# A nanobody against a bacterial peptidase M23 domain-containing protein

How does a nanobody hold on to a surface where charges, exposed backbone and hydrocarbon lie side by side? This site on a bacterial peptidase M23 domain-containing protein spread all three across strands, loops and a little helix. Covering hydrocarbon generally pays, but any polar group buried along with it needs a partner to replace the water it loses.

Target: MGKNILQSPTGQGVRVDNMGDGHYGAQRNRNGHTYPHKGVDFLCKPGQSVVSPISGTITRLARPYSKGPYSGCVIENKKIKIKMFYVDVPPQAAGKAVFRGEHIGIAQDISLKYGREMKPHIHMQVERVDPELLLQEGL

Starting nanobody: EVQLVESGGGLVQAGGSLRLSCVASGITLSSYANAWYRQPPGNERDWVATIIRTKPVYADSVKGRFTVSRDNAKNTLYLQMNSLEPEDTATYYCWDHDAWIWGQGTLVTVSS

Predicted complex (target, then binder):
Amino acid sequence: MGKNILQSPTGQGVRVDNMGDGHYGAQRNRNGHTYPHKGVDFLCKPGQSVVSPISGTITRLARPYSKGPYSGCVIENKKIKIKMFYVDVPPQAAGKAVFRGEHIGIAQDISLKYGREMKPHIHMQVERVDPELLLQEGL
Amino acid sequence: EVQLVESGGGLVQAGGSLRLSCVASGITLSSYANAWYRQPPGNERDWVATIIRTKPVYADSVKGRFTVSRDNAKNTLYLQMNSLEPEDTATYYCWDHDAWIWGQGTLVTVSS
């Protein structure tokens, strides 16, 4: 078996472009303040299917900004909680169980907000993880 | 009863064409986003094409060969499939974004 704990939500690589590095821990700047990227930005094709990285429940919708068209969701099980942005997940999805790799929504185009130099991507963030999950052989 | 019903699948020789239809009943097909997915035998369900309002978007594997369209007056989503290859063999599913529902699927078999 030996599959990764998380499945890529887009099946594409991590964003690196002129606007920034999408890897976890990459430097970010906001209002003169630096901080590490708290998730991973996976490249996407706007309009493509976005899939769940884990088996669990879509517990709620999530918004990256207080206003505007961008949305996302939270998916969790007993061991791990994932937050995702820039995926259009309809209200009817809240409360639904999903399998790892199952369709959850449609990729949005965040480049329309930040400009063409930022490649479209899905932000994925681990909000909570059971440390016992990380005790697998080979750590 | 709310459902999406796909039709138009069947057996076709490589190089051939098929047109799939997906008729919505019990709801009005979304004016926002509808999609086609396919599940090859023994494999996971893959995205094929999405229409967002009037803008189609395609998976790289079908771009130039498949065309998605929607006729809101007929409450029907279409997938025109040209230049079919054996790798296109799959059950094809219609999907409605706002209603969060799938169709039952229609089988397409492409023989060499």

All structures and effects on binding described here came from computational prediction, not from measurement. Numbering runs sequentially along each chain, without an antibody scheme.

Each candidate was made from the reference, the best design up to that point, and compared with it. Swapped residues always belong to the nanobody, and the partners they touch belong to the target.

## The CDR2 and CDR3 footholds

The first candidate carried T50G, at a CDR2 threonine that hydrogen-bonded to the backbone of target Gly47. It ranked far worse, and the nanobody could no longer be placed with confidence. Glycine has no side chain to offer that backbone, and its flexibility may also have loosened CDR2.

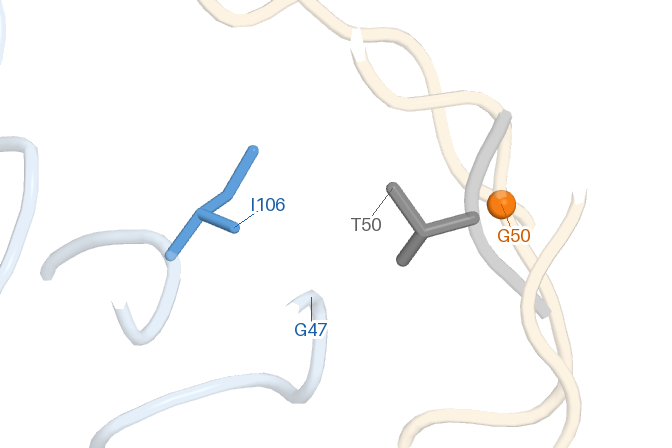
T50G overlaid on the reference pose, with the old side chain in gray, the new residue in orange, and target Gly47 and Ile106 in blue. Throughout, dashed lines are the polar contacts of just the one model drawn; the text goes by what most predictions agree on, which may be fewer bonds.

In V57T/W95L/D98G, the outgoing Val57 lay against target Lys45, Trp95 covered His103 and Ile106, and the backbone of Asp98 bonded to Gln92. Computed binding went down sharply, with no reliable pose to inspect. Losing the broad indole was a plausible cause, but the swaps could not be separated.

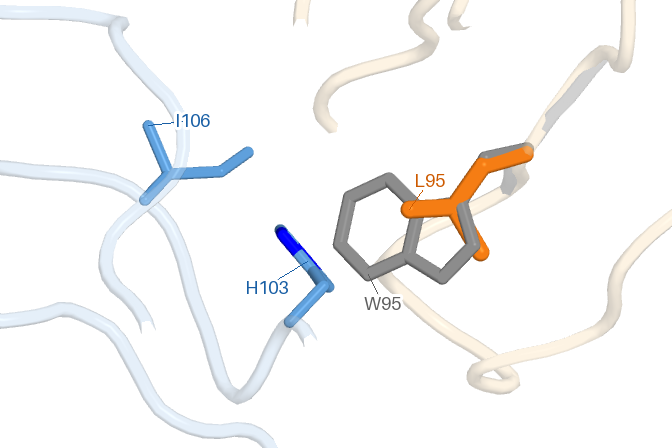
W95L superimposed on the reference pose, beside target His103 and Ile106.

V57Y/W100Y replaced the valine beside target Lys45 and a CDR3 tryptophan resting on Pro90, Ala93 and Ile104. The pair was computed to be favorable and became the reference. Tyr57 lay against target Pro46 and Gly47, while Tyr100 kept the tryptophan's partners and added a hydrogen bond to the Ile104 backbone. Elsewhere, nanobody Tyr37 lost its bond to target Ser49, and nanobody Lys63 no longer sat near the similarly charged Lys45. The new backbone bond and the eased repulsion could both have helped.

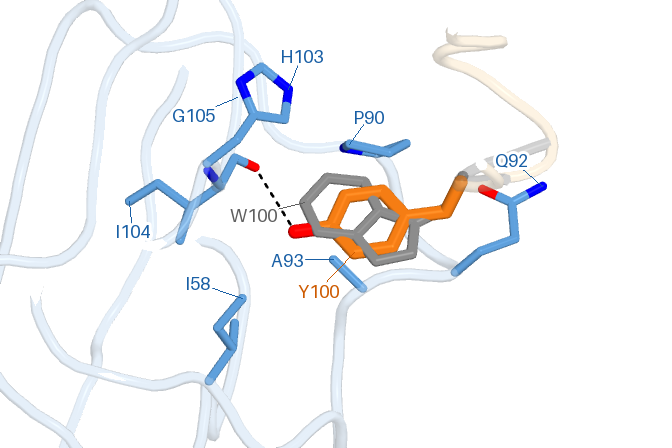
W100Y among target residues including Pro90, Ala93 and Ile104.

T50N/I52V/Y57V stayed within CDR2, where Thr50 bonded to the target's Gly47 backbone, Ile52 grazed Gly47 and Ile106, and Tyr57 covered Pro46 and Gly47. This candidate ranked better and was carried forward. Asn50 preserved the backbone bond, Val52 settled onto Gly47 and Ile106, and the restored Val57 met Lys45 and Gly47. Nanobody Ala33 also reached Ile106, and nanobody Tyr37 and Tyr58 bonded to Ser49 and Lys45, although its Trp47 drew away from Gly47 and its His97 from Ile106. The combination probably seated CDR2 more snugly.

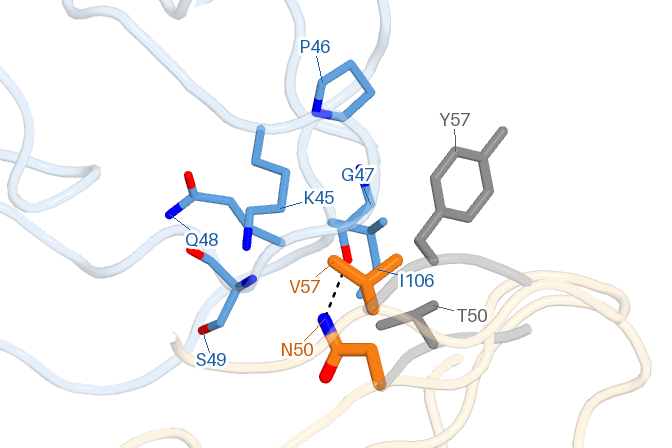
Y57V and T50N alongside the target stretch from Lys45 to Ser49, and Ile106.

## The Ile104 patch and the Lys45 edge

Next came D98Q/Y100G. Asp98 now only brushed target Gln92, whereas Tyr100 lay across Pro90, Ala93, Lys96 and Ile104 and bonded to the Ile104 backbone. The swaps were predicted to be very harmful, and no trustworthy complex emerged. Stripping away the tyrosine seemed the likelier cause, given how much it had covered.

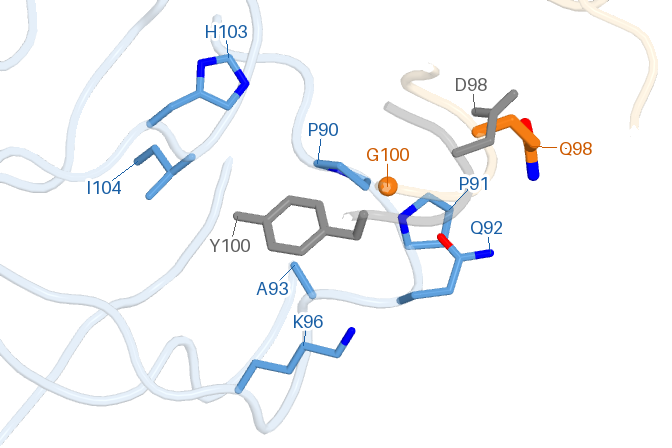
Y100G and D98Q near target Pro90, Gln92, Ala93, Lys96 and Ile104.

Y58W changed a CDR2 residue that used its backbone to hydrogen-bond with target Lys45. Computed binding went up, making this the new reference. Trp58 kept the same bond and no other contact changed, so the contacts did not explain the gain. The larger ring may have steadied the nanobody's own structure.

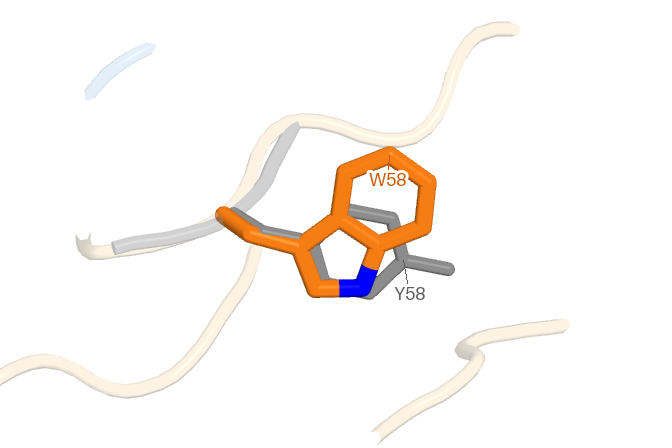
Y58W, with no target residue near enough to be drawn.

N50T/D98A/Y100F altered the asparagine bonded to target Gly47, the aspartate skimming Gln92 and the tyrosine bonded to Ile104. It ranked far worse. Thr50 still reached the Gly47 backbone, and Ala98 lightly met Pro90 and Gln92. Phe100 covered the tyrosine's patch plus Gln92, but had no hydroxyl for the backbone bond. Nanobody Ala33 and Val52 both left target Ile106, and Val52 left Gly47 too, so the cost may have been spread across the loops.

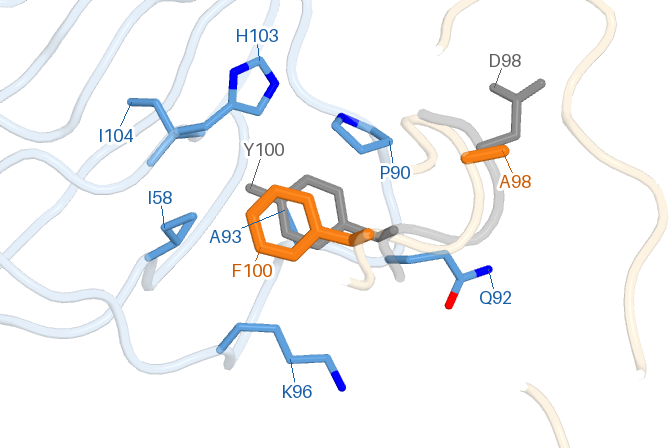
Y100F and D98A facing target Pro90, Gln92, Ala93, Lys96 and Ile104.

With N50G/Y100L, the side chains bonded to the backbones of target Gly47 and Ile104 became glycine and leucine. The result was computed to be strongly unfavorable, and the binding geometry was uncertain. Neither newcomer can make a side-chain hydrogen bond, which presumably left both backbone sites without their partners.

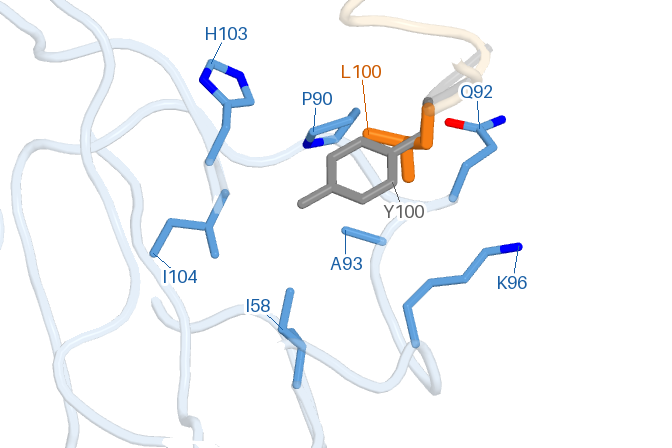
Y100L laid onto the reference pose, near target Pro90, Ala93, Lys96 and Ile104.

## The Asp88 loop and its neighbors

W58D/H97N/Y100V involved Trp58, whose backbone bonded to target Lys45; His97, which bonded to Asp88 and leaned on it and Pro90; and Tyr100 on the Ile104 patch. Computed binding went down steeply, and the prediction settled on no dependable arrangement. Exchanging these rings for small side chains probably removed too much surface, though no single swap could be blamed.

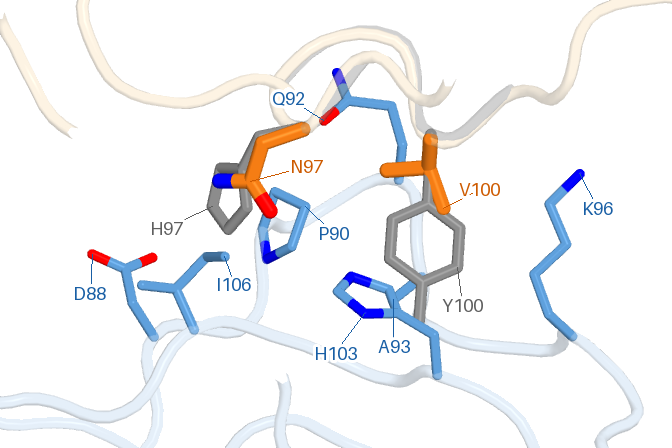
Y100V and H97N overlaid on the reference pose, with target Asp88, Pro90, Ala93 and Lys96.

Y32H/N50T/Y100F reached into CDR1, where Tyr32 bonded to target Asp88 and lay against it and Ile106, and also replaced the partners of the Gly47 and Ile104 backbones. The set was predicted to be very harmful. His32 and Thr50 kept their hydrogen bonds, but His32 lacked the tyrosine's packing and Phe100 lacked the bond to Ile104. Nanobody Trp95 gained contact with target Ile106, while Ala33 and Val52 lost theirs and Val52 also left Gly47. Preserving the bonds to Asp88 and Gly47 was apparently not enough.

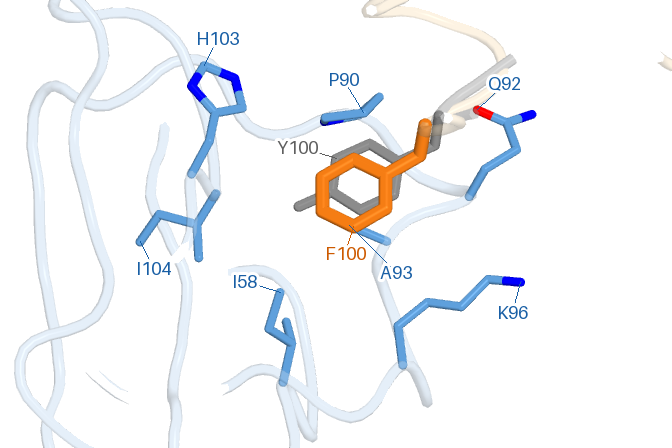
Y100F with target Ile58, Pro90, Ala93, Lys96 and Ile104.

## The backbones of Gly47 and Ile104

N50T/Y100F changed only the residues bonded to these two target backbone sites. It ranked far worse, showing that the pair needed no third swap to do damage. Thr50 merely skimmed target Gly47, Ser49 and Ile106, and nanobody Tyr32 and Val52 came off Ile106. Phe100 spread as far as Ile58 and Gln92, again without a hydrogen bond. Broader ring contact seemed unable to make up for the missing bonds and looser fit.

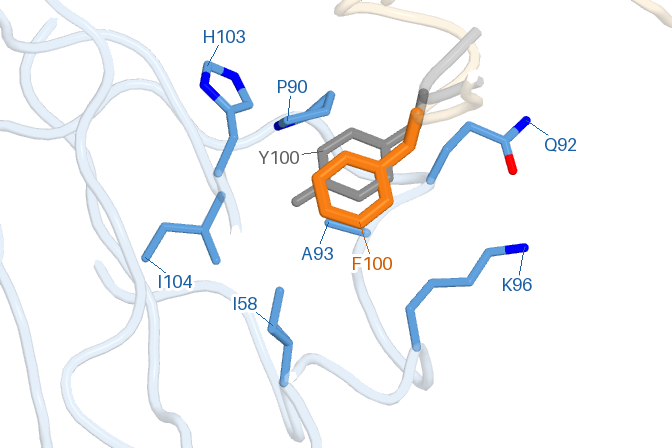
Y100F amid target Ile58, Pro90, Gln92, Ala93, Lys96 and Ile104.

In N50S/D98A/Y100R, the same two positions changed along with the aspartate at the fringe of target Gln92. The combination was computed to be highly unfavorable. Ser50 bonded to Gly47 and the Ala98 backbone to Gln92, and nanobody Trp95 and His97 gained bonds to target His103 and the Asp88 backbone. However, Arg100 retained only Pro90 and Ala93, and nanobody Tyr32, Ala33 and Val52 all parted from Ile106. The extra polar contacts probably could not repay the lost packing, and arginine may have been uncomfortable near target Lys96.

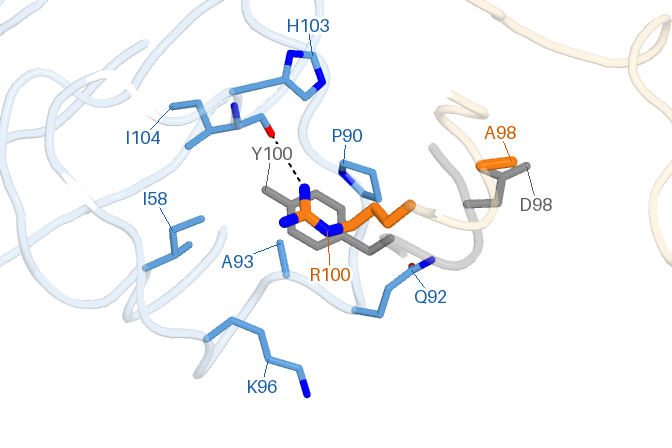
Y100R and D98A beside target Pro90, Gln92, Ala93, Lys96 and Ile104.

N50Y put an aromatic ring in place of the amide bonded to target Gly47. Computed binding went down by a wide margin, leaving no credible pose. Tyrosine was most likely too bulky for a position so close to the target's main chain.

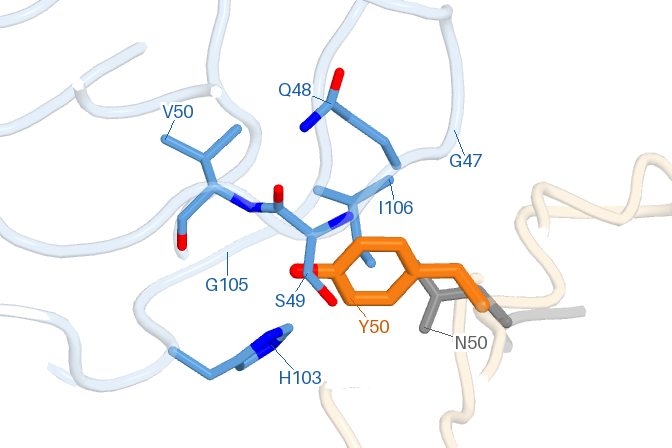
N50Y superimposed on the reference pose, with target Gly47, Ser49, His103 and Ile106.

N50D turned that same Gly47-bonded amide into a carboxylate of nearly identical shape. It ranked far worse, and the complex could not be modelled reliably. Size was hardly the issue here. Aspartate cannot donate a side-chain hydrogen bond to a backbone carbonyl, and its charge is costly to bury, so either property might have been responsible.

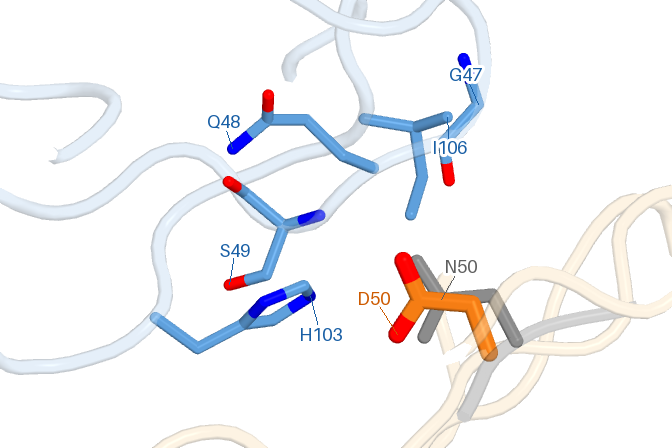
N50D next to target Gly47, Gln48, Ser49, His103 and Ile106.

## From the Gln92 helix to Asp88

A99P introduced proline at a CDR3 alanine that made only glancing contact with target Gln92. The swap was predicted to be severely harmful, with no well-defined placement of the nanobody. So slight a contact did not account for this. Proline restricts the backbone and removes its amide hydrogen, and it may have distorted the loop that presented His97 and Tyr100.

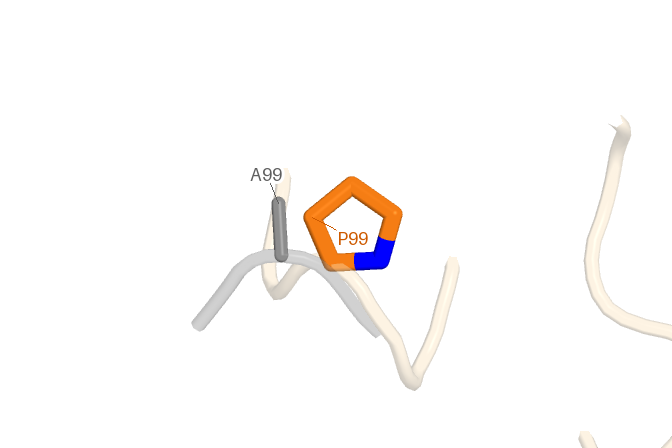
A99P, with no target residue within drawing distance.

Y100L, on its own, replaced the ring that spanned target Pro90, Ala93, Lys96 and Ile104 and bonded to the Ile104 backbone. It ranked worse, though less drastically than when paired with N50G. Leu100 touched Pro90, Gln92, Ala93 and Lys96 but missed Ile104. Nanobody His97 lost its bond to target Asp88, while the Asp98 backbone gained one to Gln92. An aliphatic side chain seemed able to do only part of the tyrosine's job.

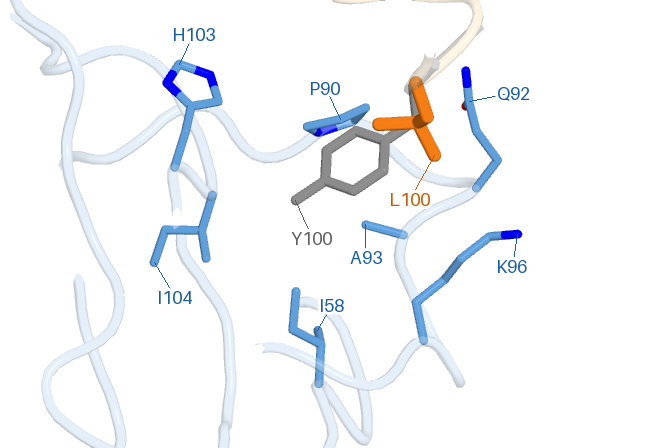
Y100L with target Pro90, Gln92, Ala93, Lys96 and Ile104.

R53K/H97N changed a CDR2 arginine with no consistent target partner and the histidine that bonded to target Asp88 and rested on Pro90. Computed binding went down a long way. Lys53 likewise found no lasting partner, and Asn97 kept Pro90 but let go of Asp88, although the nanobody's Asp98 backbone picked up Gln92. Losing Asp88 was the most natural explanation, but an indirect effect of Lys53 could not be excluded.

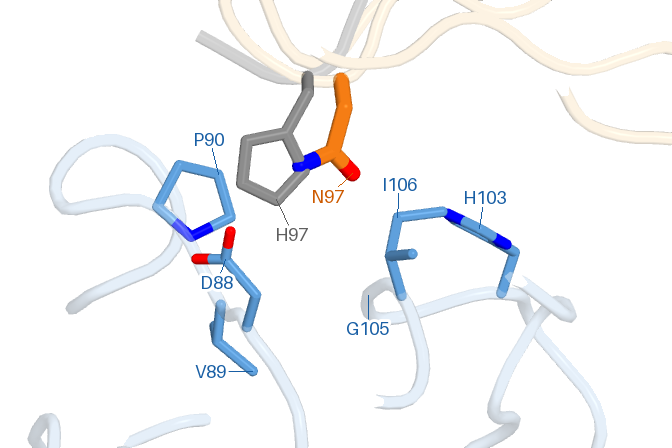
H97N near target Asp88, Val89, Pro90 and Ile106.

Y32F/V57D/D98G altered the tyrosine bonded to target Asp88, the valine lying on Lys45 and Gly47, and the aspartate just reaching Gln92. This candidate was computed to be strongly unfavorable and gave no convincing pose. Each swap could have contributed: phenylalanine lacks the hydroxyl, aspartate put a charge where hydrocarbon had fitted, and glycine may have slackened CDR3.

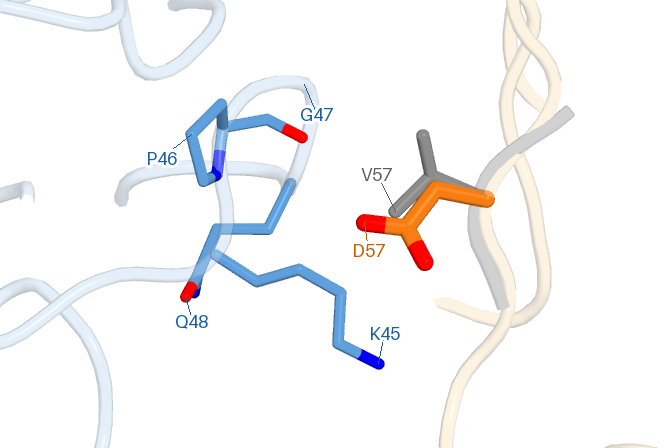
V57D laid onto the reference pose, beside target Lys45, Pro46, Gly47 and Gln48.

## The whole interface

The best design was the reference established by Y58W. It carried T50N/I52V/Y58W/W100Y, with position 57 back at its original valine. It ranked far better than the starting nanobody, and its interface was predicted with confidence.

Final nanobody: EVQLVESGGGLVQAGGSLRLSCVASGITLSSYANAWYRQPPGNERDWVANIVRTKPVWADSVKGRFTVSRDNAKNTLYLQMNSLEPEDTATYYCWDHDAYIWGQGTLVTVSS

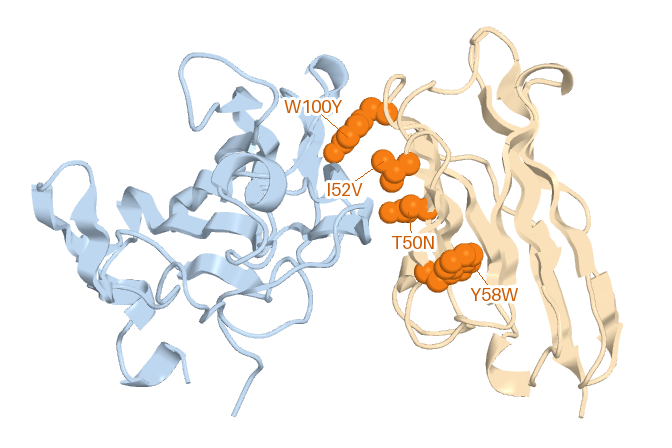
The final complex, with the target in pale blue, the nanobody in pale orange, and side chains that differ from the start as orange spheres.

The predictions favored a binder that satisfied the target's exposed backbone while covering the hydrocarbon beside it. At nanobody position 100 that meant tyrosine, with its ring over target Pro90, Ala93, Lys96 and Ile104 and a hydroxyl for the Ile104 backbone. At position 50 it meant a compact, neutral hydrogen-bond donor for Gly47, best represented by asparagine in the company of valines at 52 and 57. Tryptophan was preferred at 58, for reasons the contacts left open.

The favored design also held target Asp88 with Tyr32 and His97, both rings capable of hydrogen bonding, and covered Ile106 with Tyr32, Ala33 and Val52. Nanobody Trp95 rested on His103. Framework Tyr37, Trp47 and Trp102 lined the target surface formed by Gln48, Ser49 and His103, and Asp60 made a salt bridge with Lys45, though these framework positions were never varied.

On the evidence of single swaps, the predictions argued against glycine, a bulky ring or a negative charge at 50, proline at 99, and leucine at 100. More tentatively, the combined swaps argued against giving up the Tyr100 hydroxyl, weakening the hold on target Asp88, or trading the packing around Ile104 and Ile106 for extra hydrogen bonds elsewhere.